Researcher: The target is a DUF2093 domain-containing protein from Hyphomicrobiaceae: MSTADTLLGLKTEARVKYLDSDFQVMAPGDFVRCAVTAKPIAISDLKYWSVDLQEPYLNAEVSARRYKELQEQK

The starting binder is a nanobody: QVKLEESGGGLVQAGRSLRLSCAASEHISRFKYMGWFRQAPGKERESVAVISVYYGSTSYADSVKGRFTISRDNAKKTLYLQMNSLKPEDTAVYYCAARPYDPDAVWSWGQGTQVTVSS

Predicted complex (target, then binder):
Amino acid sequence: MSTADTLLGLKTEARVKYLDSDFQVMAPGDFVRCAVTAKPIAISDLKYWSVDLQEPYLNAEVSARRYKELQEQK
Amino acid sequence: QVKLEESGGGLVQAGRSLRLSCAASEHISRFKYMGWFRQAPGKERESVAVISVYYGSTSYADSVKGRFTISRDNAKKTLYLQMNSLKPEDTAVYYCAARPYDPDAVWSWGQGTQVTVSS
């Protein structure tokens, strides 16, 4: 399944600080990169992240997989 | 400071292949992401292929998907870009880049290698 339409126009990577209920843009940009899949995430689509790891995730499924993986590594 | 040195660029006919290499001064495991970017004349730099180093997951620009493959050799501290079925629109300076785990860090860039695809 292609993510082509979500990748178009993403030129400048933002730097973002992740907080419990929000994120702060520290350096402006169009996207952040999913820590698991390496795919770009438009800032307007960014909904899932880890505060402890400072990692953004592409979607709920990826976020859930990352959470599960971390529990199993304990 | 990590140093990244690209090689393997050159002039090639459309439809043929090239393999780019990027030698890193540090072990690849110290980076969160590594990737290949390109800049054609008069255009902005764009991502071509990026790998999430820990996971091994890769992401490609739609224009190269199915034709280009990013890979690495951890022992040699080397990142590769295999470029198959090259087209004239792939003509650009290709840059190797790496980003560390520090959330405040920025990408480090190589000096670039020219790839020119003639029809």

How does it sit?

Modeller: All structures and binding effects here are computed predictions, not laboratory measurements. Numbering is sequential along each chain, not an antibody scheme.

The binder's Tyr33 in CDR1 and Val50, Ser52, Tyr55, Ser57 and Ser59 in CDR2 cover the target stretch from Arg33 to Lys39. Tyr55 also reaches a target helix at Arg66 and Glu69. Binder Lys32 pairs with target Glu55, while Arg99 and Trp107 in CDR3 engage target Glu13.

Researcher: The first step changes binder Tyr55 to Arg and Ser57 to Ala. What happens?

Modeller: Tyr55 lies against target Val36 and hydrogen-bonds to Arg66 and Glu69; Ser57 bonds to Val36's backbone and touches Thr37. Predicted affinity falls sharply, and no reliable pose emerges. Arginine may be repelled by Arg66, though either mutation could be responsible.

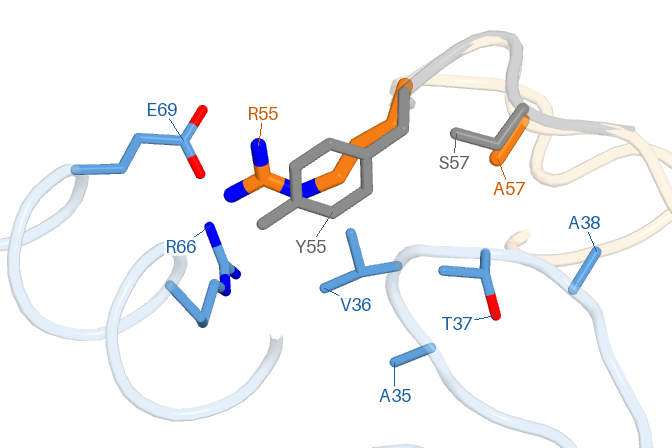
Tyr55 to Arg and Ser57 to Ala, overlaid on the earlier pose, with old side chains gray, new ones orange, and target residues including Val36, Arg66 and Glu69 blue. These views use one predicted model apiece and draw its polar contacts as dashes; the text follows the consensus of the predictions, so the two can differ.

Researcher: What about Tyr33 to Ile with Ala105 to Gly?

Modeller: Tyr33 covers target Arg33, Cys34 and Ala35 and bonds to Arg33's backbone; Ala105 has no lasting contact. The pair is predicted to impair binding severely. The binder's placement becomes uncertain, perhaps because isoleucine cannot replace a broad ring.

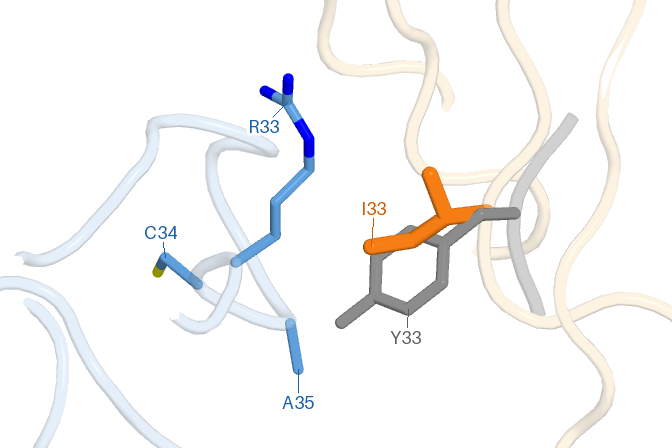
Tyr33 to Ile beside target Arg33, Cys34 and Ala35.

Researcher: And Tyr33 to Phe with Arg99 to Lys?

Modeller: This alters the same tyrosine and the arginine salt-bridged to target Glu13. Predicted affinity rises, making this the working design. Phe33 loses the hydrogen bond but keeps the packing and adds target Ala38, while Lys99 only grazes Glu13 and Tyr55 stops packing against Glu69. The hydroxyl at position 33 seems dispensable, though neither mutation can be credited alone.

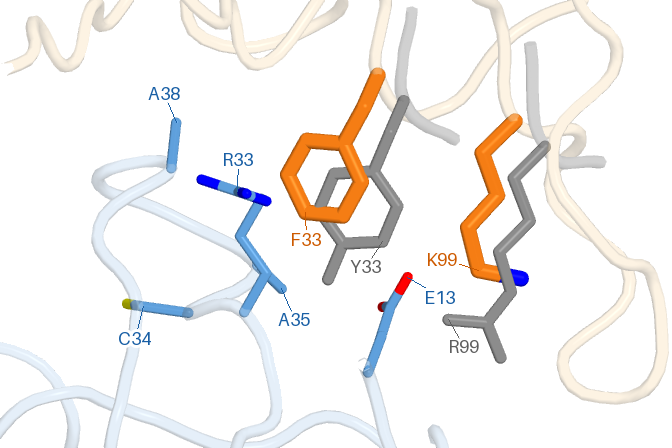
Tyr33 to Phe and Arg99 to Lys, with target Glu13, Arg33 and Ala38.

Researcher: How do Ser57 to Asp and Ser59 to Pro fare?

Modeller: Ser57 bonds to the target's Val36 backbone, and Ser59 rests on Ala38 and Lys39. Predicted affinity falls. Pro59 keeps those contacts, while Asp57 trades the backbone bond for a salt bridge to target Arg65, possibly a poor exchange. Binder Val50 also leaves target Arg33.

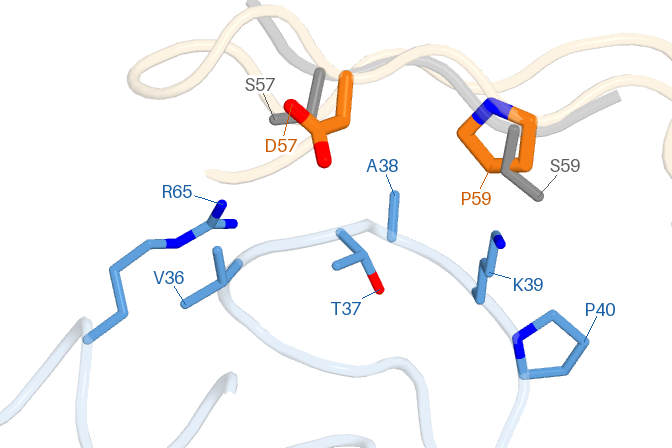
Ser57 to Asp and Ser59 to Pro, with target Val36 through Pro40 and Arg65.

Researcher: Next, Phe33 to Leu with Ser59 to Asn?

Modeller: Phe33 spans target Arg33, Cys34, Ala35 and Ala38; Ser59 meets Ala38 and Lys39. This step is predicted to impair binding. Asn59 retains serine's partners, but Leu33 loses Cys34 and Ala35, suggesting that a flat ring covers this patch better.

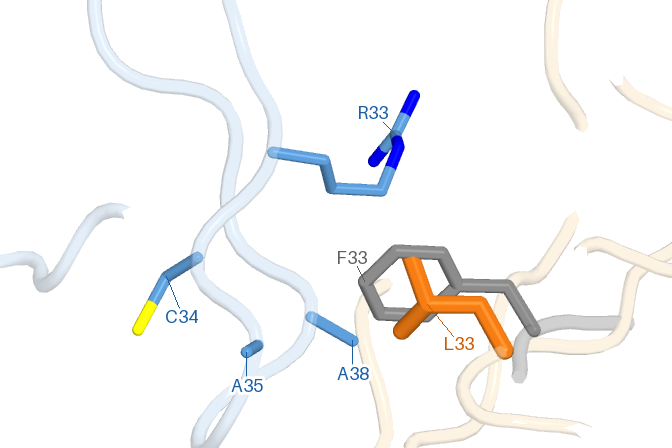
Phe33 to Leu against target Arg33, Cys34, Ala35 and Ala38.

Researcher: What does Ser59 to Ile do alone?

Modeller: It replaces the small polar residue beside target Ala38 and Lys39, and predicted affinity falls. Ile59 touches the same pair, and binder Pro103 gains target Gln54, so the contacts do not explain the loss.

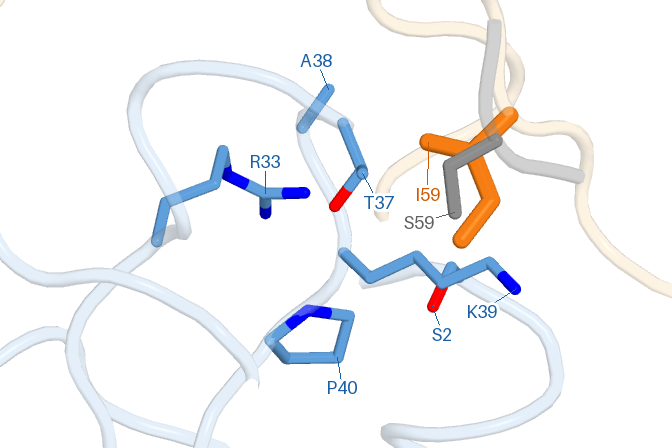
Ser59 to Ile near target Ala38, Lys39 and Pro40.

Researcher: Suppose Phe33 to Leu comes with Ser57 to Ala?

Modeller: The ring covers the patch around target Cys34, and the serine holds Val36's backbone. Again, predicted affinity falls. Leu33 reaches only target Arg33 and Ala38, and Ala57 touches Thr37 without the backbone bond. New hydrogen bonds from binder Ser47, Ser52 and Tyr54 apparently do not compensate.

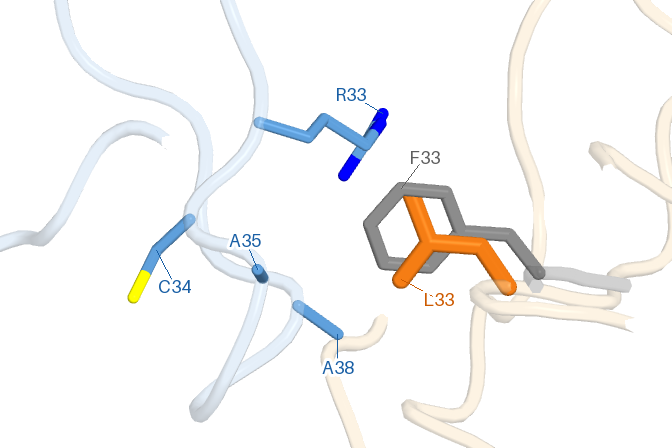
Phe33 to Leu, with target Arg33 through Ala35 and Ala38.

Researcher: And Tyr55 to Ser with Ser57 to Ile?

Modeller: Tyr55 currently contacts target Val36 and Arg66, and Ser57 contacts Val36 and Thr37. Predicted affinity falls steeply, leaving no dependable pose. Serine is probably too short to span loop and helix, and isoleucine lacks a hydrogen-bonding side chain.

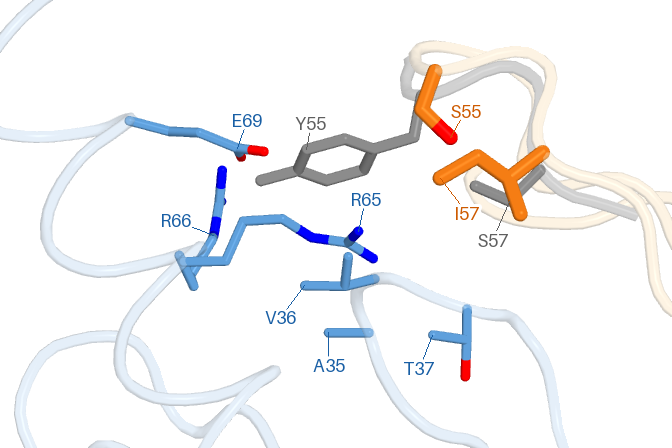
Tyr55 to Ser and Ser57 to Ile near target Val36, Thr37 and Arg66.

Researcher: What about Ser52 to Thr?

Modeller: Ser52 bonds to the backbone of target Ala35. The mutation is predicted to improve binding and joins the working design. Thr52 bonds to Val36's backbone instead and nestles against Val36 and Ala38, so its extra methyl plausibly suits these nonpolar neighbours. The pose shifts: Tyr55's packing moves from target Arg66 to Glu69, Pro103 meets target Gln54, and Phe33 leaves Ala38.

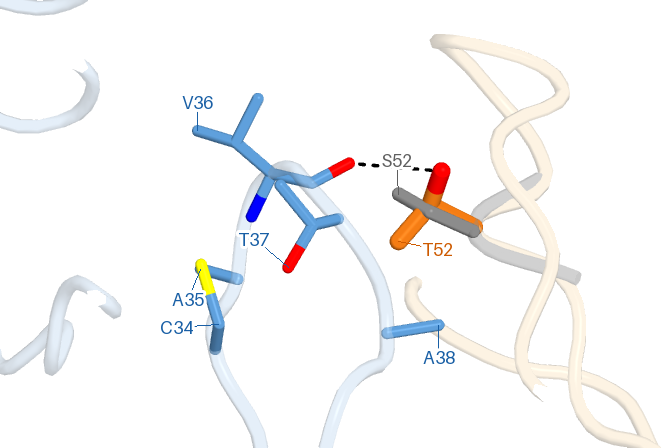
Ser52 to Thr beside target Ala35, Val36 and Ala38.

Researcher: Then Thr52 to Gly with Tyr55 to Phe?

Modeller: Both residues touch target Val36, and Tyr55 hydrogen-bonds to Arg66 and Glu69. A large fall in predicted affinity follows. In a shifted pose, Gly52 scarcely reaches target Ala38, and Phe55 lies on Val36 and Arg66 without hydrogen bonds. Losing either hydroxyl could matter.

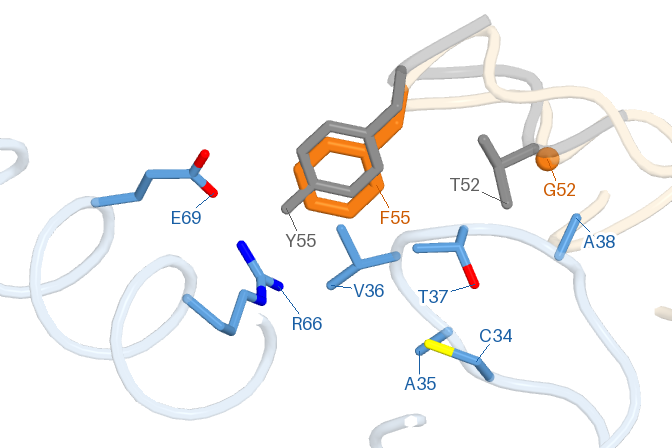
Thr52 to Gly and Tyr55 to Phe, with target Val36, Ala38, Arg66 and Glu69.

Researcher: How about Tyr55 to Asn with Asp104 to Glu?

Modeller: Tyr55 links target Val36 to the helix, and Asp104 now forms a salt bridge with target Arg15. The step is predicted to impair binding greatly, with no trustworthy pose. Since glutamate preserves the charge, the lost tyrosine is the likelier cause.

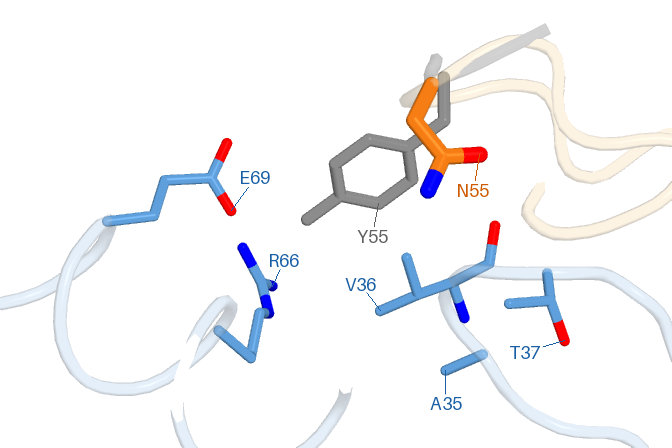
Tyr55 to Asn, overlaid on the earlier pose, near target Val36, Arg66 and Glu69.

Researcher: And Ile51 to Tyr with Tyr55 to Trp?

Modeller: Ile51 only brushes target Ala38, while Tyr55 bonds to Arg66 and Glu69. Predicted affinity falls heavily. Tyr51 remains peripheral; Trp55 lies against target Ala35, Val36 and Arg66 but bonds only to Glu69. Binder Lys32 loses its salt bridge, so the added bulk may disturb the wider fit.

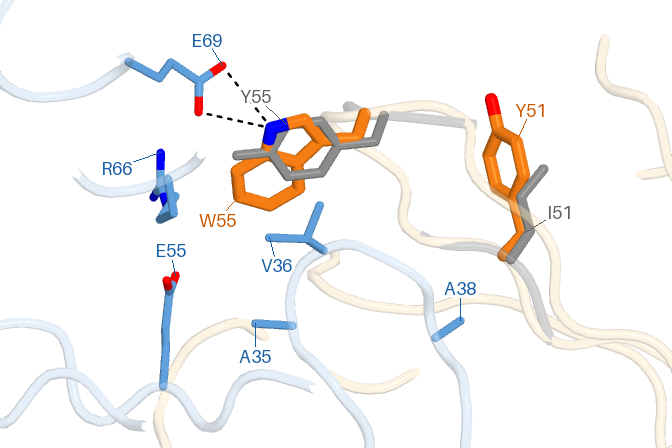
Ile51 to Tyr and Tyr55 to Trp, with target Val36, Ala38, Glu55, Arg66 and Glu69.

Researcher: What of Tyr55 to Gln by itself?

Modeller: Replacing the ring that touches target Val36, Arg66 and Glu69 is predicted to impair binding. Gln55 keeps only Val36. This isolated mutation suggests that tyrosine's reach to the helix matters, and that polarity alone cannot substitute.

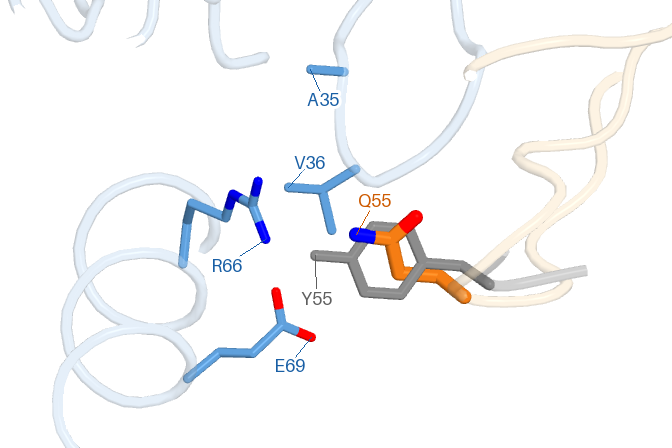
Tyr55 to Gln beside target Val36, Arg66 and Glu69.

Researcher: Next, Tyr54 to Lys with Pro100 to Gly?

Modeller: Tyr54 skims target Glu69 and Gln73, and Pro100 has no persistent contact. Predicted affinity rises, and both mutations enter the working design. Lys54 forms a salt bridge with Glu69, despite the nearby positive charge of target Arg66, and binder Lys99 now pairs with target Glu13. Those bridges may explain the gain, with glycine perhaps letting CDR3 adjust, but the contributions cannot be separated.

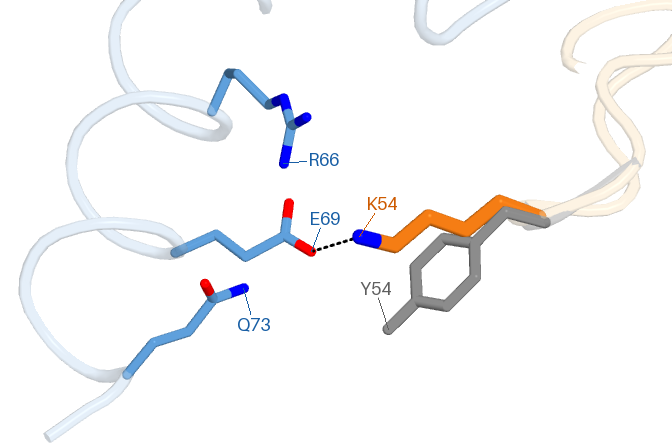
Tyr54 to Lys among target Arg66, Glu69 and Gln73.

Researcher: What follows from Phe33 to Leu with Val50 to Tyr?

Modeller: Phe33 again covers target Arg33 through Ala35 plus Ala38, and Val50 touches that same arginine. Predicted affinity falls drastically, and the pose is unresolved. Tyrosine may crowd the site, compounding the loss of phenylalanine.

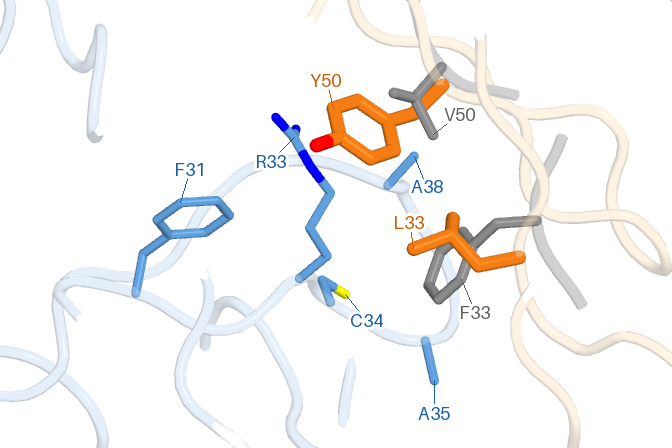
Phe33 to Leu and Val50 to Tyr near target Phe31, Arg33 and Ala35.

Researcher: And Thr58 to Asp with Asp104 to Glu?

Modeller: Thr58 lightly touches target Thr37 through Lys39, and Asp104 now only grazes target Arg15. Predicted affinity is essentially unchanged, so the working design stays. Both replacements remain marginal to the interface, probably explaining the tolerance.

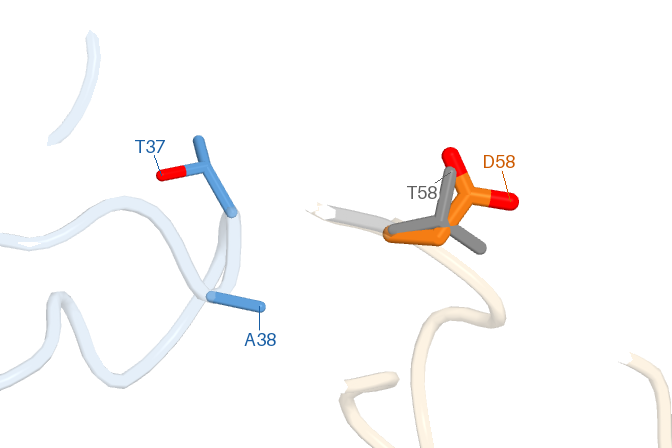
Thr58 to Asp beside target Thr37 and Ala38.

Researcher: How do Phe33 to Met and Ile51 to Val compare?

Modeller: Phe33 covers its usual patch, and Ile51 just reaches target Ala38. Together the mutations are predicted to impair binding. Val51 stays peripheral, while Met33 retains only target Arg33, again pointing to the ring's value.

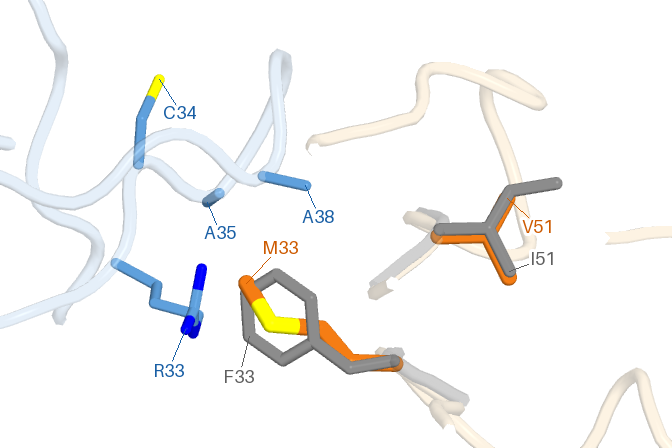
Phe33 to Met and Ile51 to Val, with target Arg33 through Ala35 and Ala38.

Researcher: What about Val50 to Leu with Thr58 to Ser?

Modeller: Val50 rests against target Arg33, and Thr58 skirts Thr37 through Lys39. Predicted affinity falls sharply. Leu50 still meets Arg33 and Ser58 brushes Thr37, but binder Lys32 and Lys54 lose their salt bridges. The larger leucine might nudge the binder out of alignment, though the local contacts leave the cause unclear.

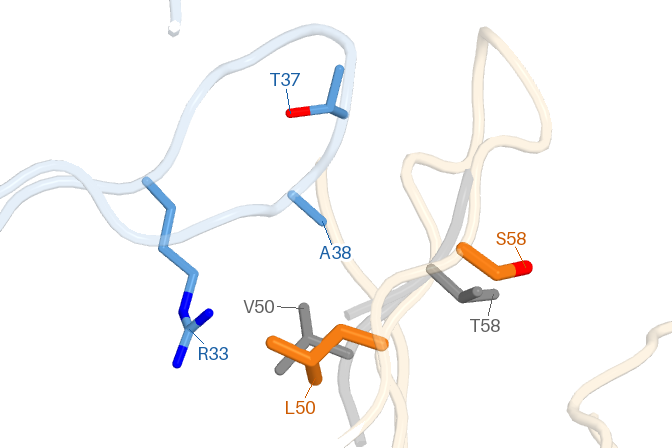
Val50 to Leu and Thr58 to Ser near target Arg33, Thr37 and Ala38.

Researcher: Which design comes out best overall?

Modeller: The one carrying Tyr33 to Phe, Ser52 to Thr, Tyr54 to Lys, Arg99 to Lys and Pro100 to Gly, with predicted affinity far above the start: QVKLEESGGGLVQAGRSLRLSCAASEHISRFKFMGWFRQAPGKERESVAVITVKYGSTSYADSVKGRFTISRDNAKKTLYLQMNSLKPEDTAVYYCAAKGYDPDAVWSWGQGTQVTVSS

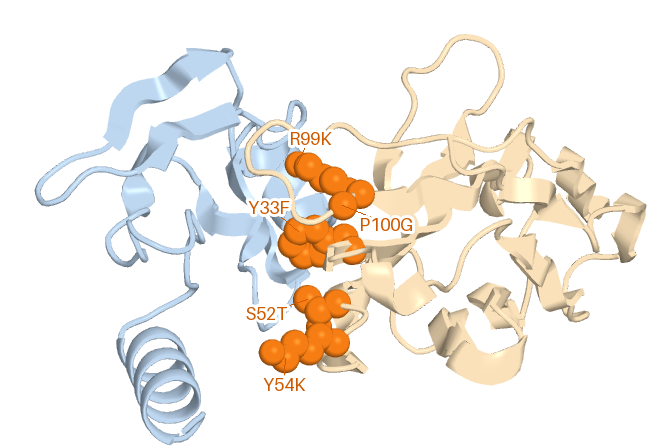
The final complex, with the target pale blue, the binder pale orange and side chains that differ from the start as orange spheres.

Researcher: So what does this target want from a binder?

Modeller: The predictions favor close packing and backbone hydrogen bonds along target Arg33 through Lys39. On the binder, that means an aromatic Phe33, a compact Val50, a Thr52 offering both hydroxyl and methyl, and small polar serines at 57 and 59. Tyr55 appears central, with its ring on target Val36 and its hydroxyl reaching Arg66 and Glu69. Around this core, they favor positive side chains, with binder Lys32, Lys54 and Lys99 facing target Glu55, Glu69 and Glu13 respectively.

They disfavor replacing Tyr55, even with another aromatic, removing the ring at 33 or the hydroxyls at 52 and 57, and enlarging 50 or 59. Much of that rests on paired mutations, so the clearest preferences are threonine over serine at 52, tyrosine over glutamine at 55, and serine over isoleucine at 59.